User: The target is a heavy metal transport/detoxification protein from Ectothiorhodospira: MSITLTLSNIQCGACANSIKKGLGQLPGVGQVDVDVATGNVTVDADPALRDTLVERLTELGFPEKNG

The starting binder is an antibody Fv: VH: EVQLVQSGAEVKKPGSSVKVSCKASGGTFSRSSFSWVRQAPGQGLEWMGGISYYFVDTNYAQKFQGRVTITADESTSTAYMELSSLRSEDTAVYYCARRERRGKKISDSWGQGTLVTVSS VL: NFMLTQPHSVSESPGKTVTISCTRSSGDPFILLVYWYQQRPGSAPTTVIYRTYNRQSGVPDRFSGSIDSSSNSASLTISGLKTEDEADYYCQSIDVLLLVHVFGGGTKLTVL

Predicted structure:
């Protein structure tokens, strides 16, 4: 199961590492793939976790686009 | 408004431990997180750690890693902070703060503080 | 960890505007989210601003937050300054690599 998010403020590989670490710490989160060029993030997790993922990312400074 | 009531002041010997409680009245425990912040006399605020029921995680400042344990008991709506191996530099007022997330809004509450004095 | 630097003290007359800065130490991560807290003498802190721009319920609209990513800084602005605004003010942000919170050193605001 995967969730795709499009995030603001992803500008470099350091941002990608922060996102992977911040999401990977959450229970039930598997692989996290970050595409720096597009701002797209793919998360292996149950779809019910979407709101939790978005909130974690918002607290790290990577809000969902248009959000 | 959620009210936070902390346990009373304590006087401790060096090398001992202290456990401070923080009881919340009202609010949704599962949508909240608790932080512990201390303030030594005449000094600024220092974050020690926190527990989040929203994210289901616990995080500690590196300075306190290995000495601090933060827990919570949902059935009593109480968060706890235990600090071990106390020394005189740990003399401070210890605050709990509760952050509740309701949609896009955040609502913070702060406890009254607990003075912990470490003296020989 | 990064550091958040605030001026030690600021002062201004009632009715005027004061700005308290919060600058993240040098480094490539830009400052994204900042919280502001007020602490009156002898009292517990209270939260004034969450997520950089948002006032907590009950906070007057003369309090506002802003950010300048080019200088890696945030600001708390208090307009229409009142004597009751005299307090210590702290900024806070998160170290996203360590997932820990960092407070600024605090700013003592004196209202003449």
């Amino acid at each position: 199961m995967s969730i795709t998010l499009t995030l603001s403020n992803i500008q470099c590989g350091a941002c990608a590492n922060s996102i992977k670490k911040g999401l990977g710490q959450l229970p039930g989160v598997g692989q996290v793939d970050v595409d720096v060029a597009t701002g797209n993030v793919t998360v292996d997790a149950d779809p019910a976790l979407r709101d939790t993922l978005v909130e974690r990312l918002t607290e790290l400074g990577f809000p969902e686009k248009n959000g | 408004e959620v009210q936070l009531v902390q346990s009373g002041a304590e006087v401790k010997k060096p090398g001992s431990s202290v456990k401070v409680s923080c009881k919340a009245s009202g609010g949704t425990f599962s949508r909240s997180s608790f932080s512990w912040v201390r303030q030594a006399p005449g000094q600024g605020l220092e974050w020690m750690g926190g527990i989040s029921y929203y994210f289901v995680d616990t995080n500690y400042a590196q300075k306190f890693q290995g000495r601090v344990t933060i827990t919570a008991d949902e059935s009593t709506s109480t968060a706890y902070m235990e600090l071990s191996s106390l020394r005189s530099e740990d003399t401070a007022v210890y605050y709990c703060a509760r952050r509740e997330r309701r949609g896009k809004k955040i609502s913070d509450s702060w406890g009254q503080g607990t003075l912990v004095t470490v003296s020989s | 960890n990064f550091m958040l630097t605030q001026p030690h003290s600021v002062s201004e007359s009632p009715g005027k505007t004061v700005t308290i800065s919060c600058t993240r130490s040098s480094g490539d991560p830009f400052i994204l989210l900042v919280y502001w807290y007020q602490q009156r003498p002898g009292s517990a802190p209270t939260t004034v601003i969450y997520r950089t721009y948002n006032r907590q319920s009950g906070v007057p609209d003369r309090f506002s937050g802003s950010i300048d990513s080019s200088s890696n800084s945030a600001s708390l602005t208090i307009s229409g300054l009142k004597t009751e605004d005299e307090a210590d003010y702290y900024c806070q942000s998160i170290d996203v690599l360590l997932l820990v919170h960092v407070f600024g050193g605090g700013t003592k605001l004196t209202v003449l």

Where does it sit on the target?

Advisor: It lies mainly across two helices. One presents target T52, E55, R56, T58 and E59, a charged surface met by VH Y54, F55 and D57 in CDR-H2, VH R101 in CDR-H3 and VL R51 in CDR-L2. The other presents target S18, K21, G22 and Q25, mostly to CDR-L3. CDR-L1 reaches the loops at target Q11, G61 and F62. Numbering is sequential along each chain.

All structures here are predicted, and every verdict on binding is computed from their interfaces, not measured.

User: Call the best design so far the template. Is the VL V96A mutant worse at binding than the template?

Advisor: No, it is predicted to bind better, and it becomes the template. In CDR-L3, the valine rests against target S18 and L60, while alanine touches only the leucine. VL L99 now reaches target L60 too, although VL L33 leaves target G61 and VL L97 loses a backbone hydrogen bond to target K21. A branched side chain may be too bulky for this spot between the helices.

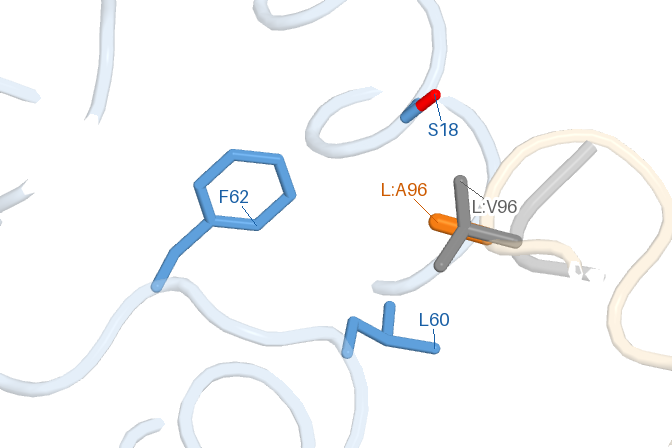
VL V96A beside target S18, L60 and F62, with the old side chain gray, the new one orange and target residues blue. Throughout, dashed lines are the polar contacts of just the one model drawn; the description keeps to bonds found in a majority of the models.

User: Is VH V56F a stronger binder, a weaker binder or no change?

Advisor: No change is predicted, so the template keeps valine. Both side chains lean on target P27 from CDR-H2. The larger ring finds no further partner, which suggests that valine already covers what is available.

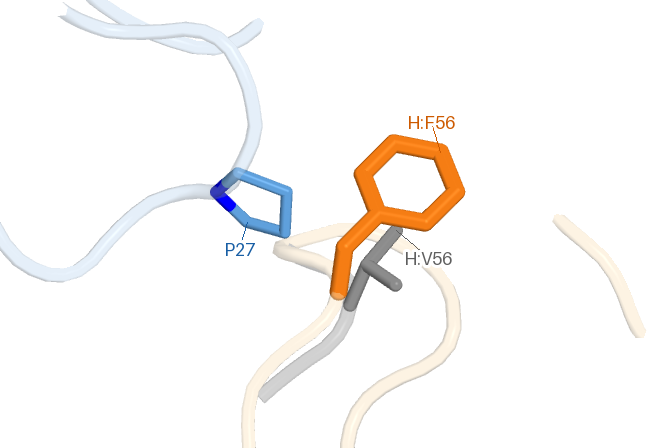
VH V56F beside target P27.

User: Does VH F55E hurt or help binding?

Advisor: It hurts predicted binding badly and is dropped. This CDR-H2 phenylalanine nestles among target L26, T52, E55, R56 and E59. The mutant has no reliable modelled placement, so its contacts are unknown. Plausibly, it suffers both from losing a broad nonpolar surface and from bringing negative charge near the target's glutamates.

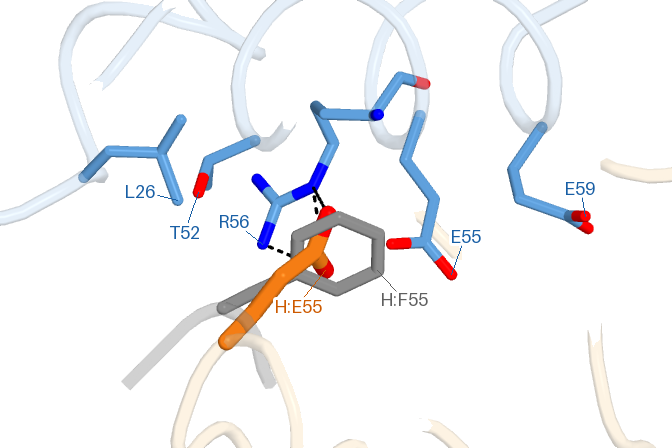
VH F55E with target L26, T52, E55, R56 and E59.

User: Where does VL A96Y land relative to the template?

Advisor: Far below it in predicted binding, so alanine stays. Alanine fits against target L60, whereas the tyrosine mutant cannot be positioned with confidence. Since valine also trails alanine, the likely lesson is that there is little room here.

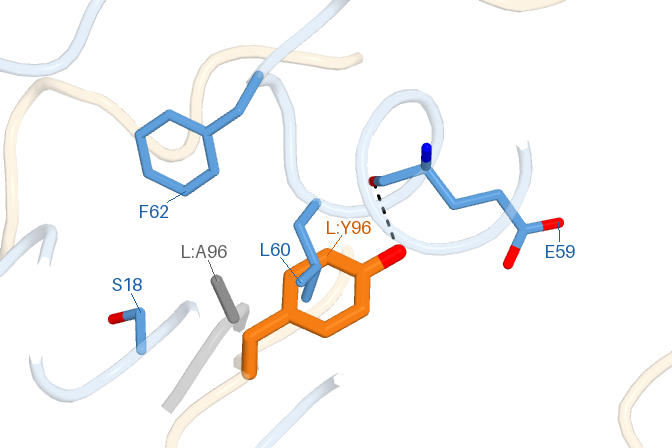
VL A96Y with target S18, E59, L60 and F62.

User: Following VH R101Y, how does the binder compare with the template?

Advisor: It is expected to bind better, and the swap is carried forward. The CDR-H3 arginine forms salt bridges with target E55 and E59. Tyrosine gives these up and lies against target E59. Meanwhile, target E55 gains a salt bridge from VH R31 and a hydrogen bond from VH Y54, which also picks up target T52. VH F55 loses touch with target L26 and E59, and VH D57 loses a hydrogen bond to target Q25.

The ring may suit the glutamate's nonpolar stem while other residues take over the charge pairing. A salt bridge can be expendable when another partner is nearby.

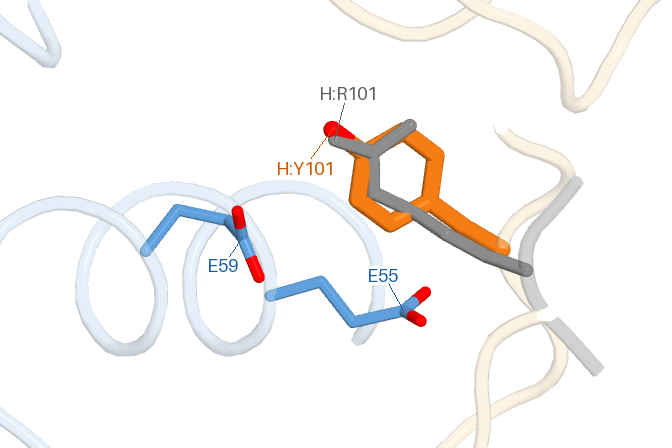
VH R101Y beside target E55 and E59.

User: Is VH R31F worse at binding than this template?

Advisor: Yes, it is predicted to be far worse, and arginine stays. The salt bridge from CDR-H1 to target E55 disappears, and phenylalanine finds no lasting contact. Also lost are the VH Y54 hydrogen bond to target E55, the VH F55 contact with target T52 and a salt bridge from VH R99 to target E59. The arginine appears to steady its neighbours as well as match the target's charge.

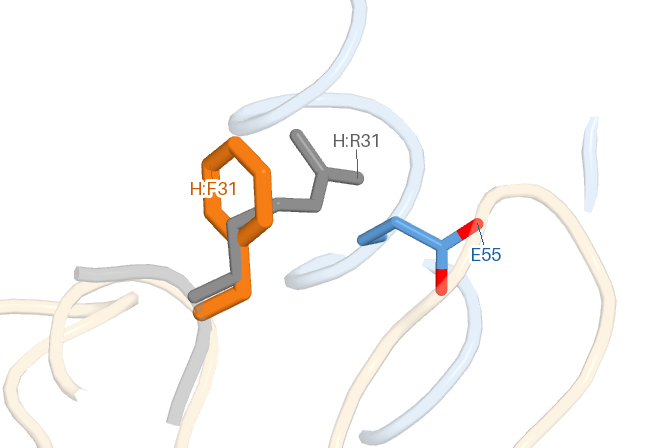
VH R31F beside target E55.

User: Which bin does VH Y54L go in: stronger, weaker or unchanged?

Advisor: Weaker, by prediction, so it is set aside. Leucine preserves this CDR-H2 position's packing against target T52 and E55, but its side chain cannot hydrogen-bond to the glutamate as tyrosine can. VH F55 regains target L26 without making up the difference. The tyrosine's hydroxyl probably matters.

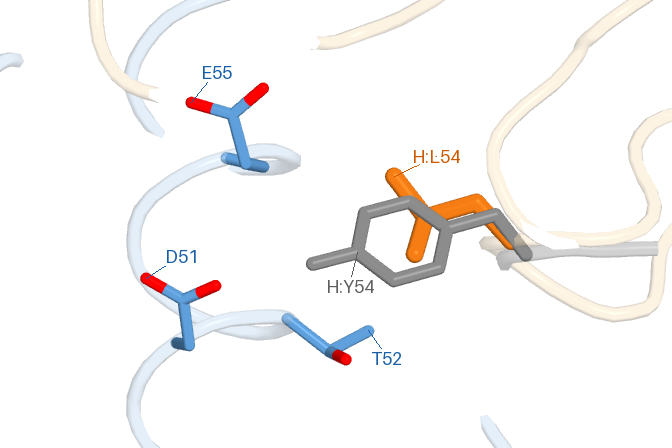
VH Y54L with target D51, T52 and E55.

User: Say whether VH D57Q hurts or helps.

Advisor: It hurts modelled binding greatly, and aspartate remains. Its salt bridge from CDR-H2 to target R56 becomes a hydrogen bond from neutral glutamine. VH R99 also loses its bridge to target E59, while VH F55 gains target L26. Polarity alone seems insufficient opposite this arginine, which favors a negative charge.

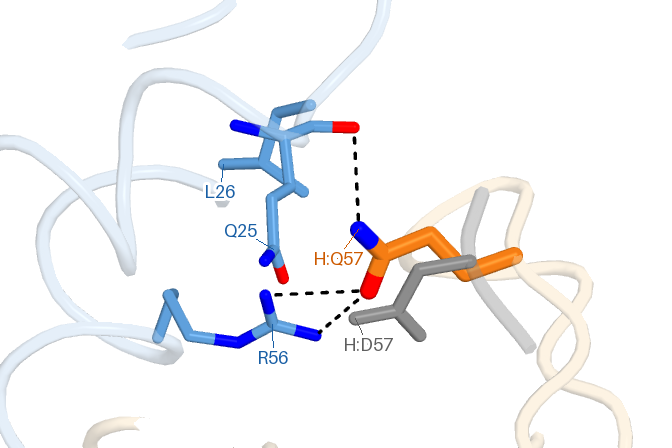
VH D57Q with target Q25, L26 and R56.

User: Where does VL R51K land against the template?

Advisor: Below it in computed binding, so the template stands. The CDR-L2 arginine touches target T58 and pairs with target E59. Lysine keeps the threonine contact but pairs with target E55 instead. That glutamate loses its bonds to VH R31 and Y54, though VH Y101 now touches it, and the VH R99 bridge to target E59 goes too. The swap conserves charge but apparently delivers it where it competes with existing partners.

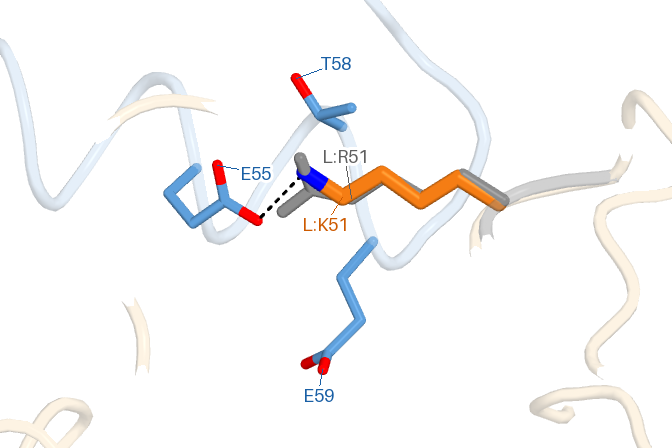
VL R51K with target E55, T58 and E59.

User: After VH F55V, how does binding compare?

Advisor: It is predicted to be much worse, and the swap is dropped. In this template, the ring spans target T52, E55 and R56. With valine, no dependable arrangement of the complex emerges. Valine adds no charge, so the loss presumably reflects a side chain too short to cover that surface.

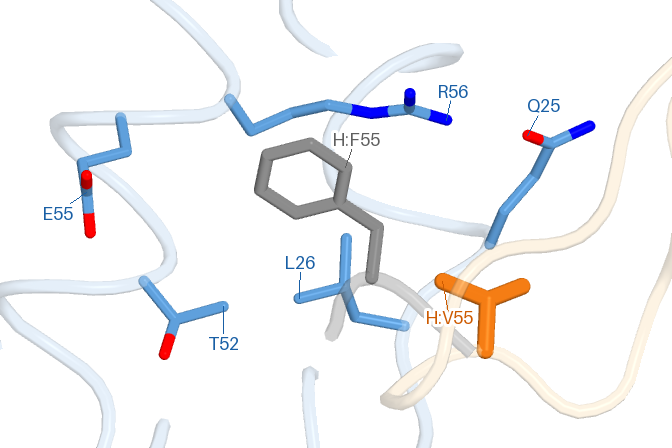
VH F55V laid onto the earlier design's pose, with target Q25, L26, T52, E55 and R56.

User: Is VL I31G worse at binding than the template?

Advisor: No, it is predicted to be about equivalent, and isoleucine stays. In CDR-L1, isoleucine rests on target N9, while glycine only grazes target N9 and G61. Elsewhere, VL F30 gains target A14, VL A96 forms a backbone hydrogen bond with target S18, and target Q25 trades VL L99 for VH D57. These shifts may offset the loss, or the original contact may count for little.

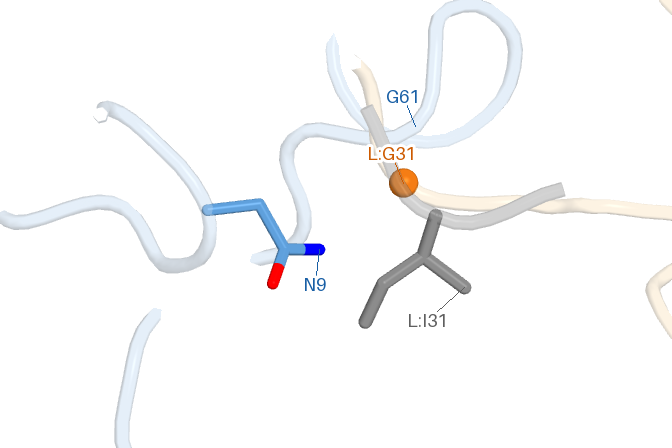
VL I31G beside target N9 and G61.

User: Sort VH I106V: stronger binder, weaker binder or no change?

Advisor: A stronger binder in the predictions, and it becomes the template. The CDR-H3 isoleucine has no consistent target contact and valine merely brushes target E59, so direct contacts do not explain the gain. VL Y35 now lies against target E59 and VL L97 against target N17, hinting that the smaller side chain lets the loops settle differently. The VH R99 bridge to target E59 is lost here too, so it seems dispensable.

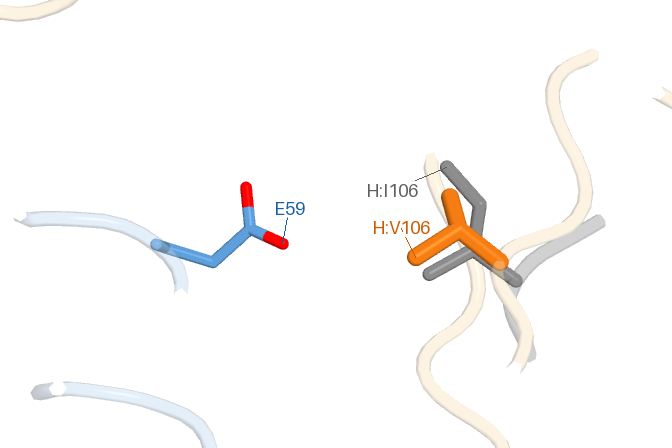
VH I106V beside target E59.

User: Does VH F55L help or hurt?

Advisor: It hurts predicted binding severely and is not kept. Phenylalanine covers target T52, E55 and R56, but leucine holds no stable contact. VH Y54 loses its hydrogen bond to target E55, VH V56 leaves target P27, and VL Y35 loses its packing against target E59, although VH Y101 gains target E55. Even a sizeable hydrophobic residue falls short, suggesting that the flat ring is what fits.

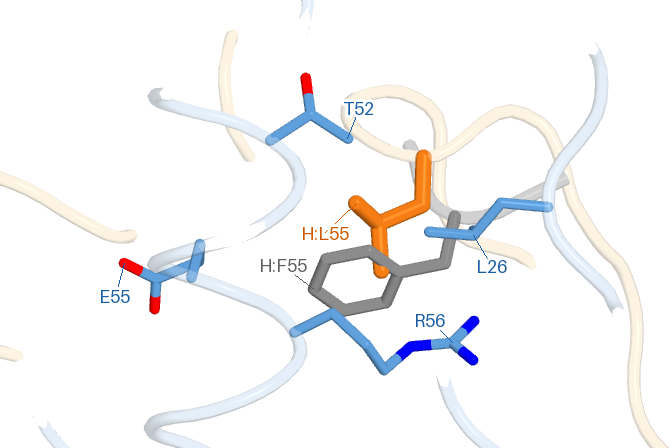
VH F55L with target L26, T52, E55 and R56.

User: Where does VH F55D land relative to the template?

Advisor: Far below it in expected binding, so phenylalanine remains. Aspartate replaces the ring's packing with a salt bridge to target R56, and the binder shifts on the target. VH Y101 gains target E55 and T58, but VH Y54 and V56 lose their packing against target E55 and P27, respectively, and VL Y35 loses a hydrogen bond to target E59. The new charge pair apparently cannot replace the ring.

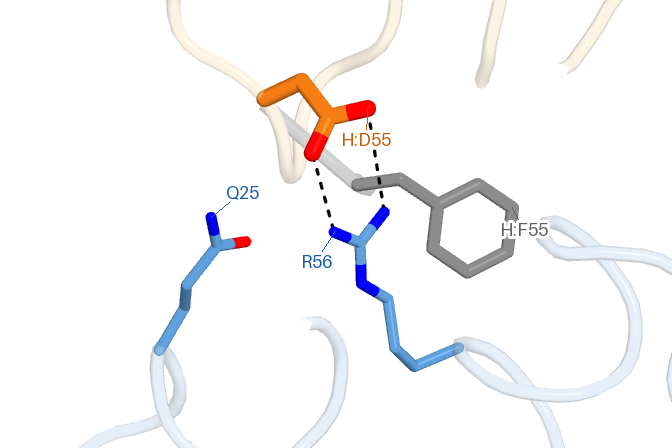
VH F55D with target Q25 and R56, the old binder laid onto the new pose.

User: Following VL L33G, how does the binder compare?

Advisor: It is modelled to bind far worse, and leucine stays. In the current template, this CDR-L1 leucine sits against target G61, whose lack of a side chain allows a close approach to the backbone. The mutant yields no trustworthy placement. Glycine may both remove that packing and loosen the binder's loop.

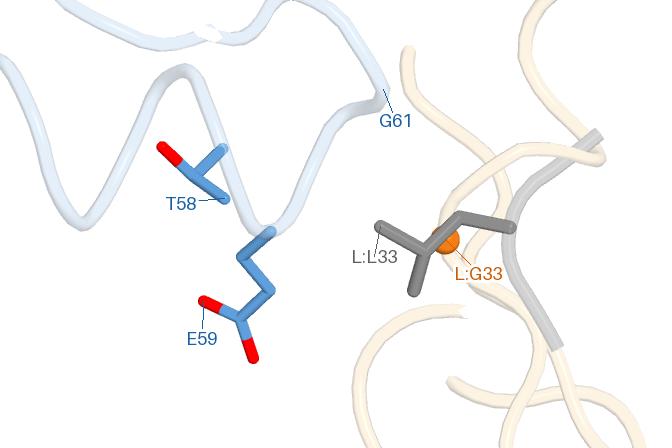
VL L33G with target T58, E59 and G61.

User: With VH I106V now in the template, is VL I31G worse at binding?

Advisor: No, predicted binding is again comparable, and the template is unchanged. Isoleucine's contact with target N9 gives way to faint touches on target N9, L60 and G61. VL L33 loses target G61, and VL L97 loses target N17. The isoleucine seems to contribute little. Since losing the VL L33 contact is tolerated here, that leucine may also matter for loop shape.

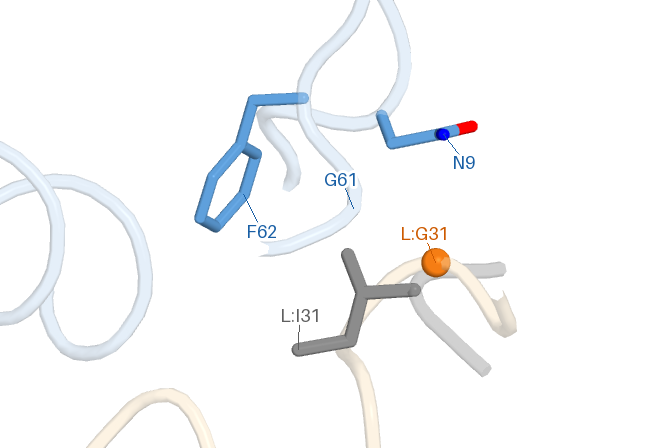
VL I31G with target N9, G61 and F62.

User: Which design is best overall?

Advisor: The one carrying VL V96A + VH R101Y + VH I106V, which is predicted to bind far better than the start, with a confidently modelled interface.

Its sequence is: VH: EVQLVQSGAEVKKPGSSVKVSCKASGGTFSRSSFSWVRQAPGQGLEWMGGISYYFVDTNYAQKFQGRVTITADESTSTAYMELSSLRSEDTAVYYCARREYRGKKVSDSWGQGTLVTVSS VL: NFMLTQPHSVSESPGKTVTISCTRSSGDPFILLVYWYQQRPGSAPTTVIYRTYNRQSGVPDRFSGSIDSSSNSASLTISGLKTEDEADYYCQSIDALLLVHVFGGGTKLTVL

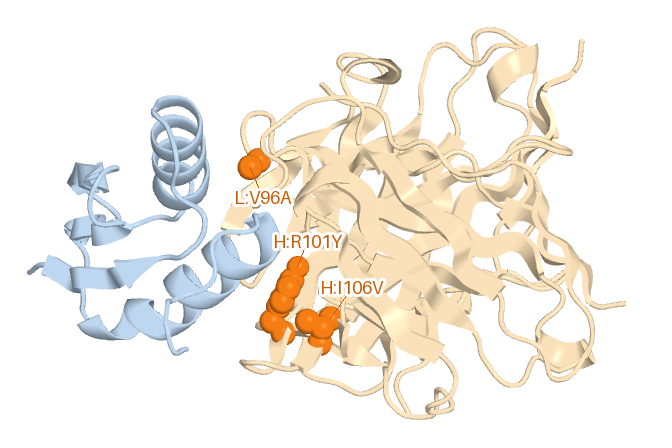
The whole final complex, with the target pale blue, the binder pale orange and side chains that differ from the start as orange spheres.

User: What does this target want from a binder?

Advisor: The predictions favor aromatic packing and well-placed charges along the helix from target T52 to E59. That means phenylalanine at VH 55, a hydrogen-bonding tyrosine at VH 54 and tyrosine over arginine at VH 101. Around the rings, they favor VH R31 opposite target E55, VH D57 opposite target R56 and VL R51 opposite target E59.

They also favor a small alanine at VL 96 against target L60, valine over isoleucine at VH 106 and leucine at VL 33. VH 56 and VL 31 tolerate the swaps tried.

They argue against aliphatic or acidic replacements for VH F55, bulk at VL 96, glycine at VL 33, removing the charge at VH 31 or VH 57, and treating lysine as interchangeable with arginine at VL 51.